Biochemist: What are the sequences? Mine read as follows.

Target, a glutaredoxin family protein from Cetobacterium: MKIILFTLPTCKYCIPAKELLNDRKDIKIINLESHEELAIKYGIRSVPTLIEERCNEFKSYVGLDQIQEFIKKNTYSKPCCKDN

Starting design, an 80-residue minibinder: KQFFLAFPLKKSGRIFSMTFDPGMSEREVRRRFRNFLRRIRRAVRNSPELRREFRRSLRMIRRNFRRDFRDYLREKAALQ

In silico complex, binder last:
């Protein structure tokens, strides 16, 4: 399982997004300016955006509101990918 | 939020991108989009194959920009 926070240097709301996630060591923070290919891969259209990738599937949490929803779900023990 | 619009010109191996945010005027955002298209148009100028790929993609590029621009306008209005 991979968790990525996409950011840009000029992004105001990326600072509070990083602060909300700062205690998480399992989250990678990536600057889109140097990783445009990842924006294509995950369909990133704005920052901050958090990508949760599991077993060839990913879910996008766009903006502070959705990133806070991701954090709320963090109180659940989510299994690794399931059969479908 | 800060918007990021990207277009991969696959046969060239290049990815073109632009950014904009609600702090910018509508005039500036539209100018950035025109310049974004101009950069791609210049890059394909000497290749019929790349021009064809760009032409086929124009509808999608404009649709994606219009979607992001609508969201930009919504967020810009919320700042007032």

Where do they meet?

Structural biologist: The binder's first strand and preceding loop run along target Arg45 to Val47, making backbone hydrogen bonds. Alongside lies a helical patch of target Leu32, Glu36, Glu37, Ala39 and Ile40. All structures and binding outcomes here are computed, not measured.

Biochemist: The first round makes binder replacements Phe3→Glu and Leu5→Phe on that strand.

Structural biologist: Phe3 grazes target Arg45 and Ser46, while Leu5 has no steady contact. The result is a large predicted loss, with no reliable pose to explain it. The starting design remains the reference, our best so far.

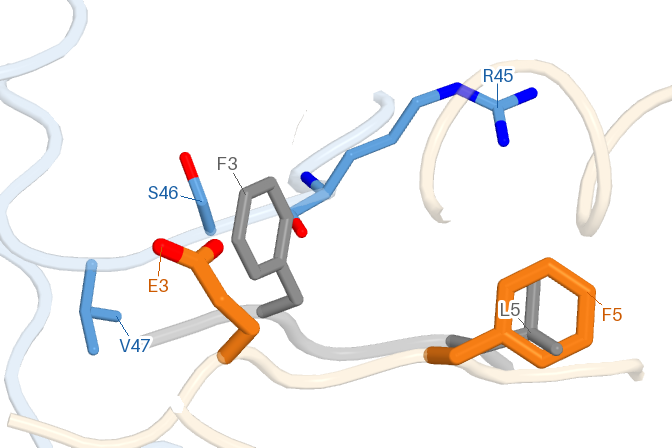
Phe3→Glu and Leu5→Phe, laid onto the earlier pose near target Arg45, Ser46 and Val47, with old side chains gray, new ones orange and target residues blue. Only one of the repeated predictions is pictured each time, with dashes for its possible hydrogen bonds; the text goes by what most predictions agree on, which may be fewer bonds.

Biochemist: What about Phe3→Tyr with Pro8→Leu?

Structural biologist: Pro8, on the same strand as the lightly engaged Phe3, rests against target Ile40. Predicted affinity is far lower. The binder cannot be placed confidently, so the cause is unclear.

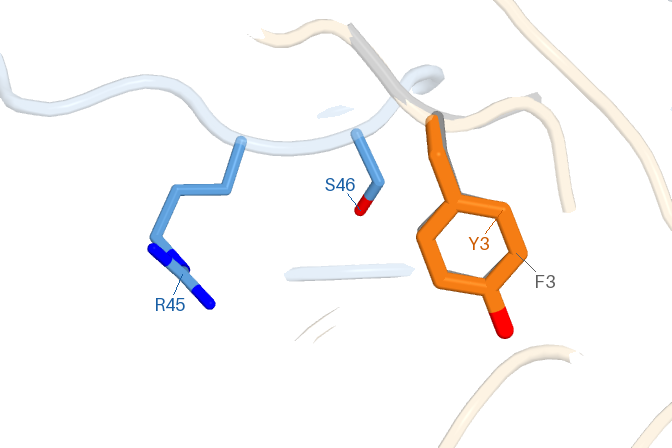
Phe3→Tyr beside target Arg45 and Ser46.

Biochemist: And Phe4→Trp with Arg74→Lys?

Structural biologist: Phe4 packs against target Leu32 and Ala39, its backbone bonded to target Arg45; Arg74, in the second helix, has no stable partner. Predicted affinity increases greatly, making this the reference. Trp4 keeps those contacts and also reaches target Glu36 and Ile40. Since Lys74 stays unengaged, the larger ring covering more of the patch is the likelier cause.

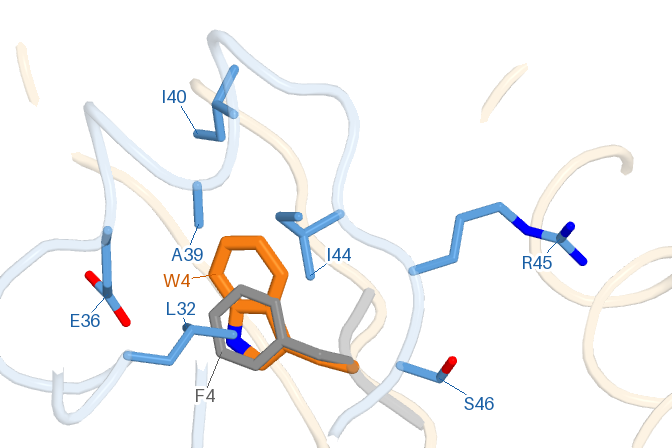
Phe4→Trp among target Leu32, Glu36, Ala39, Ile40 and Arg45.

Biochemist: Next come Trp4→Val and Ile15→His.

Structural biologist: Trp4 covers that patch, and Ile15, on the second strand, lies against target Glu36, Glu37 and Ile40. The pair is predicted to diminish binding severely. No dependable pose emerges, plausibly because both hydrophobic contacts are disturbed.

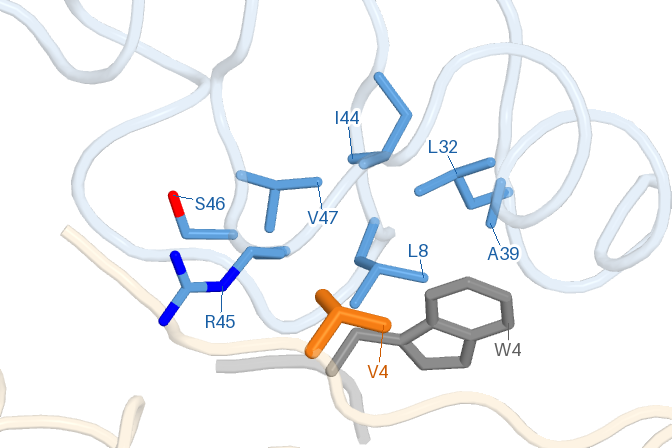
Trp4→Val near target Leu32, Ala39 and Arg45.

Biochemist: How do Ala6→Tyr and Asp68→Trp fare?

Structural biologist: Ala6, on the first strand, makes no lasting contact; Asp68, in the second helix, forms a salt bridge with target Arg45. There is a large predicted loss. The pose is uncertain, but crowding or the missing charge could be responsible.

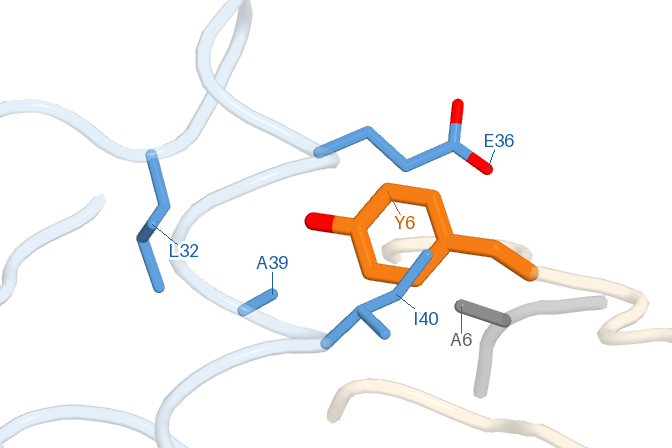
Ala6→Tyr near target Leu32, Glu36, Ala39 and Ile40.

Biochemist: Suppose Phe3→Tyr comes with Ile15→Asn.

Structural biologist: Phe3 brushes target Arg45 and Ser46, and Ile15 spans target Glu36, Glu37 and Ile40. Predicted affinity decreases. Tyr3 packs against target Ser46, while Asn15 hydrogen-bonds to target Glu37 and still meets Ile40. That bond may not repay the lost nonpolar surface.

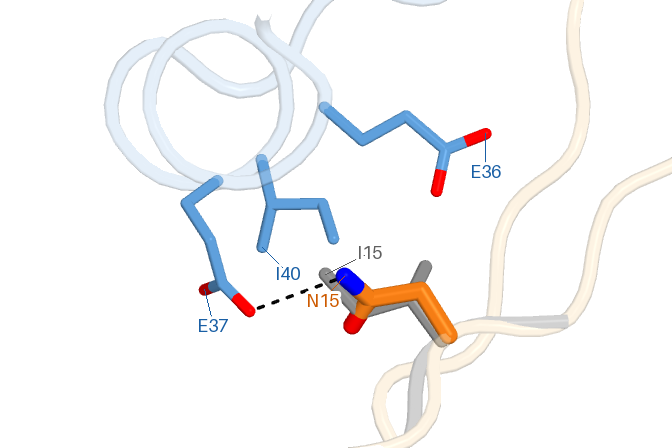
Ile15→Asn against target Glu36, Glu37 and Ile40.

Biochemist: What of Lys1→Ser with Pro8→Arg?

Structural biologist: Lys1, at the binder's tip, leans on target Ser46, and Pro8 on target Ile40. Predicted affinity is higher, and both enter the reference. Ser1 skims target Tyr13, Ser46, Val47 and Gly63; Arg8 skims target Glu37 and Ile40. Binder Phe3 now packs against target Ser46, and Ala6 against target Ile40, so the strand perhaps sits more snugly.

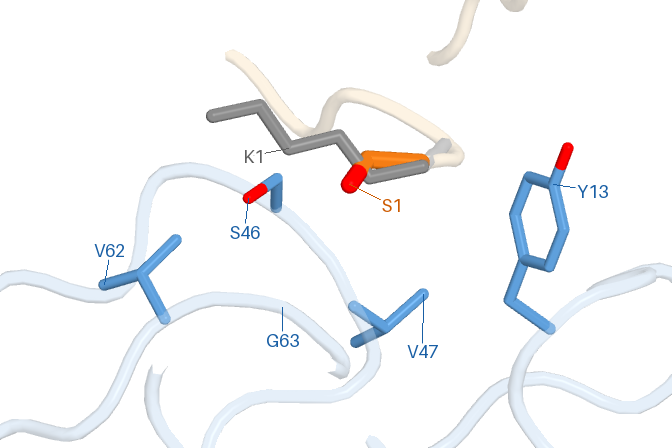
Lys1→Ser near target Tyr13, Ser46, Val47 and Gly63.

Biochemist: Then Ala6→Val and Asp68→Ala?

Structural biologist: Ala6 now touches target Ile40, and Asp68 pairs with target Arg45. Predicted affinity decreases sharply, and no pose is trustworthy. Again a larger residue 6 accompanies removal of that acid, so either could be the cause.

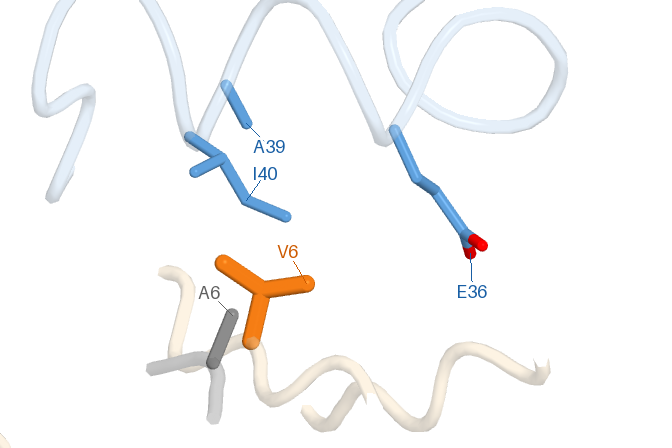
Ala6→Val beside target Glu36, Ala39 and Ile40.

Biochemist: Take Ile15→Asp with Arg67→Lys.

Structural biologist: Ile15 holds its place on the target helix, while Arg67, in the binder's second helix, lies against target Arg45 despite their like charges. This brings a large predicted loss. Asp15 presses against target Glu36, suggesting repulsion, and Lys67 loses contact. Binder Trp4 and Ala6 also leave target Ile40, and binder Asp71 loses its salt bridge to target Arg45. New contacts from Trp4 to target Leu8 and Asn64 to target Arg45 apparently cannot compensate.

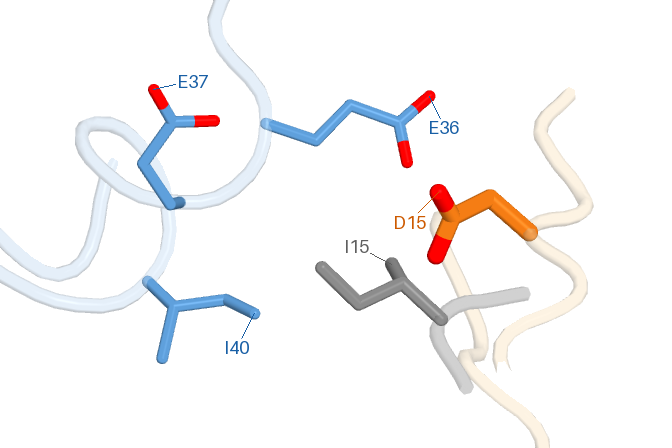
Ile15→Asp facing target Glu36, Glu37 and Ile40.

Biochemist: What happens with Gln2→Leu and Asp71→Ser?

Structural biologist: Gln2, in the opening loop, touches target Leu8, hydrogen-bonds to Thr10 and pairs backbones with Val47. Asp71, in the second helix, bridges to target Arg45. Predicted affinity is about unchanged, so the reference stays. Leu2 keeps the backbone bond and packs against target Leu8, Cys11 and Val47, possibly offsetting Ser71's lack of a partner.

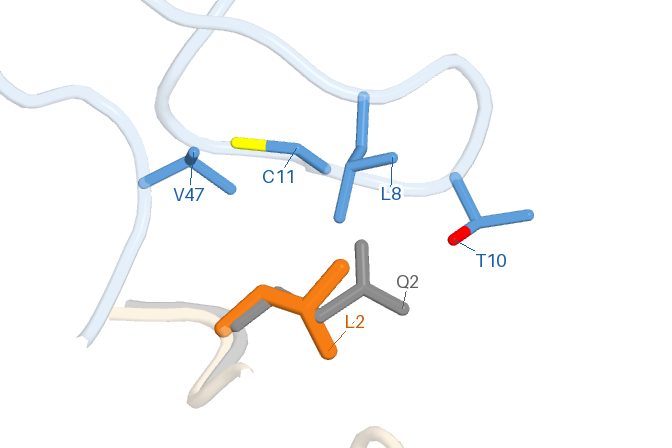
Gln2→Leu among target Leu8, Thr10, Cys11 and Val47.

Biochemist: And Asp71→Glu with Leu79→Glu?

Structural biologist: Asp71 has that salt bridge; Leu79, near the binder's end, grazes target Tyr13. Predicted affinity holds roughly level, and neither is kept. Glu79 still grazes the tyrosine, but Glu71 makes no steady contact, suggesting this bridge is dispensable.

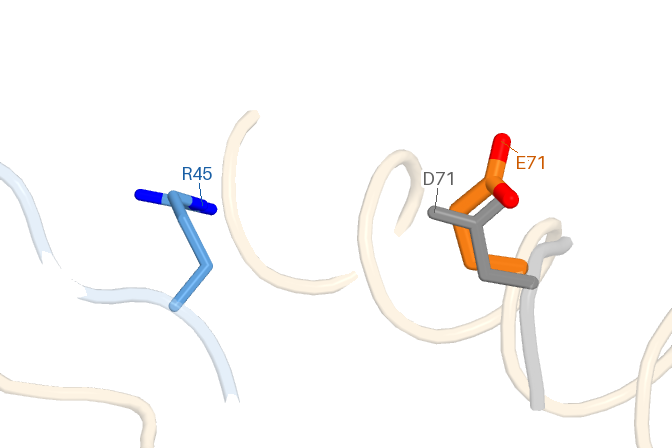
Asp71→Glu near target Arg45.

Biochemist: How about Gln2→Trp and Ser17→Ala?

Structural biologist: Gln2 contacts target Leu8, Thr10 and Val47, and Ser17, on the second strand, hydrogen-bonds to target Glu36. Predicted affinity is much lower. Trp2 keeps the backbone bond and rests on target Thr10 and Cys11, while Ala17 hardly reaches the glutamate. The missing hydroxyl or the bulky ring may be to blame.

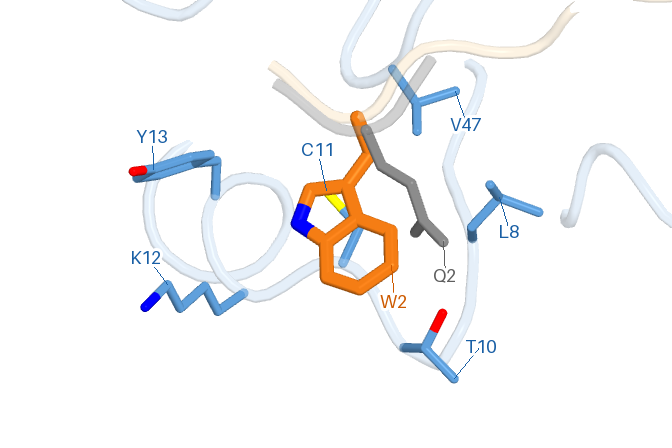
Gln2→Trp near target Leu8, Thr10, Cys11 and Val47.

Biochemist: Consider Gln2→Thr with Gly23→Glu.

Structural biologist: Gln2 has those same partners, and Gly23, in a loop, has none. Together the replacements are predicted to boost binding, giving a new reference. Thr2 packs against target Val47 and retains the backbone bond; Glu23 forms a salt bridge with target Lys12. That added charge pair may help, though its share is not isolated.

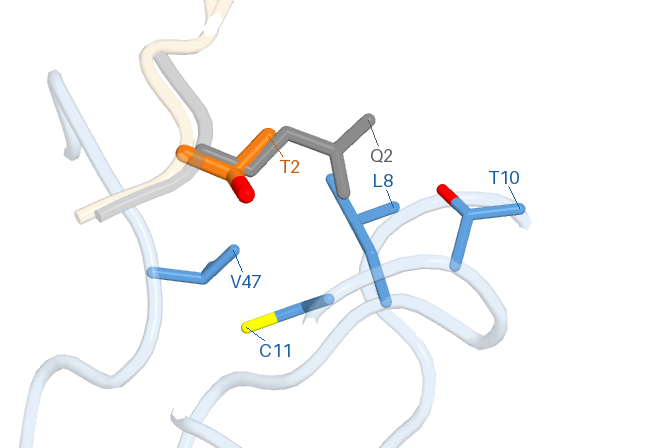
Gln2→Thr beside target Leu8, Thr10, Cys11 and Val47.

Biochemist: What do Arg8→Ser and Glu23→Trp do?

Structural biologist: In this reference, Arg8 forms a salt bridge with target Glu37, as Glu23 does with target Lys12. Predicted affinity scarcely moves, so the reference stands. Ser8 just brushes target Ile40, and Trp23 lies against target Lys12. Packing along the lysine may substitute for charge pairing, or both bridges may contribute little.

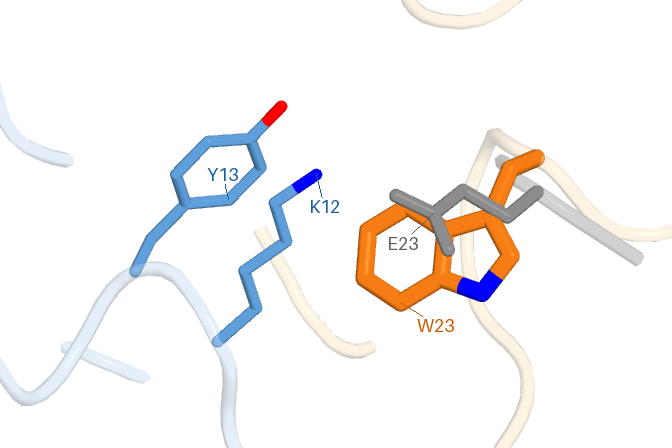
Glu23→Trp near target Lys12 and Tyr13.

Biochemist: And Ser17→Lys with Leu79→Ile?

Structural biologist: Ser17 hydrogen-bonds to target Glu36, and Leu79 lightly touches target Tyr13. A large predicted loss follows. Ile79 loses contact, while Lys17 packs against target Glu36 and forms a salt bridge with it. Those contacts don't explain the loss, though a long side chain may fit poorly here.

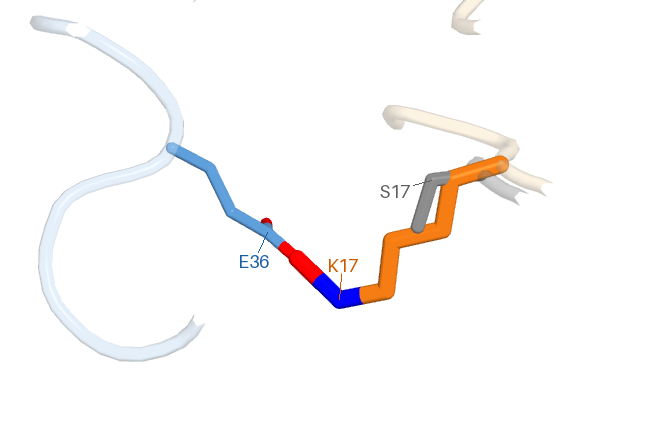
Ser17→Lys beside target Glu36.

Biochemist: What about Ile15→Thr with Glu23→Ile?

Structural biologist: Ile15 covers target Glu36, Glu37 and Ile40, and Glu23 pairs with target Lys12. Predicted affinity is lower. Thr15 reaches only target Glu36, Ile23 has no steady partner, and binder Ser17 loses its hydrogen bond. Reduced coverage of the helix probably contributes.

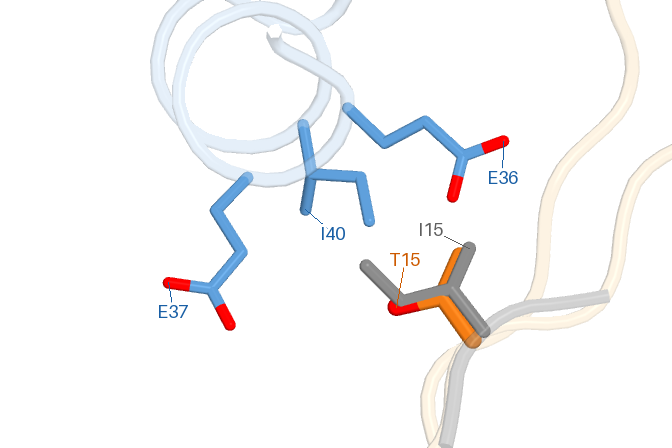
Ile15→Thr near target Glu36, Glu37 and Ile40.

Biochemist: Which design is best overall?

Structural biologist: The one carrying Lys1→Ser, Gln2→Thr, Phe4→Trp, Pro8→Arg, Gly23→Glu and Arg74→Lys. Its modelled interface is confident, and its predicted affinity is far higher than the starting design's.

Its sequence: STFWLAFRLKKSGRIFSMTFDPEMSEREVRRRFRNFLRRIRRAVRNSPELRREFRRSLRMIRRNFRRDFRDYLKEKAALQ

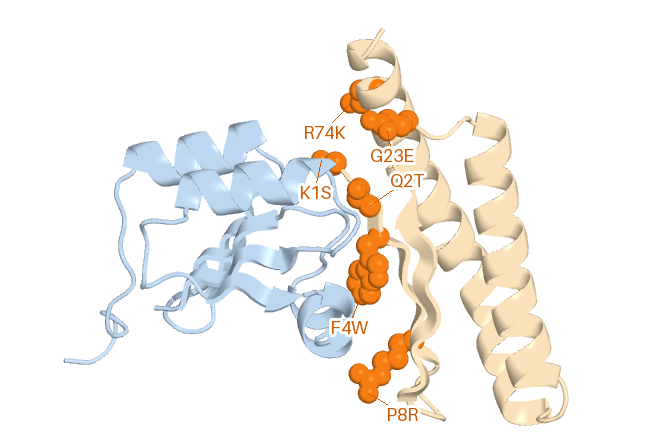
The final complex, with the target pale blue, the binder pale orange and side chains that differ from the start as orange spheres.

Biochemist: So what does this target want?

Structural biologist: The predictions favor backbone pairing from binder positions 2 and 4 to target Val47 and Arg45, a large aromatic at 4 over target Leu32, Ala39 and Ile40, and hydrophobic Ile15 against the same helix. They also favor small Ala6, Ser17 bonded to target Glu36, and Asp68 paired with target Arg45. Positions 8, 23 and 71 appear more forgiving, and position 2 accepts threonine or leucine.

Because every replacement came paired, these assignments are inferences. The predictions argue against shrinking Trp4, enlarging Ala6, replacing Ser17 or Asp68, or putting polar residues at 15, especially an acid beside the target's glutamates.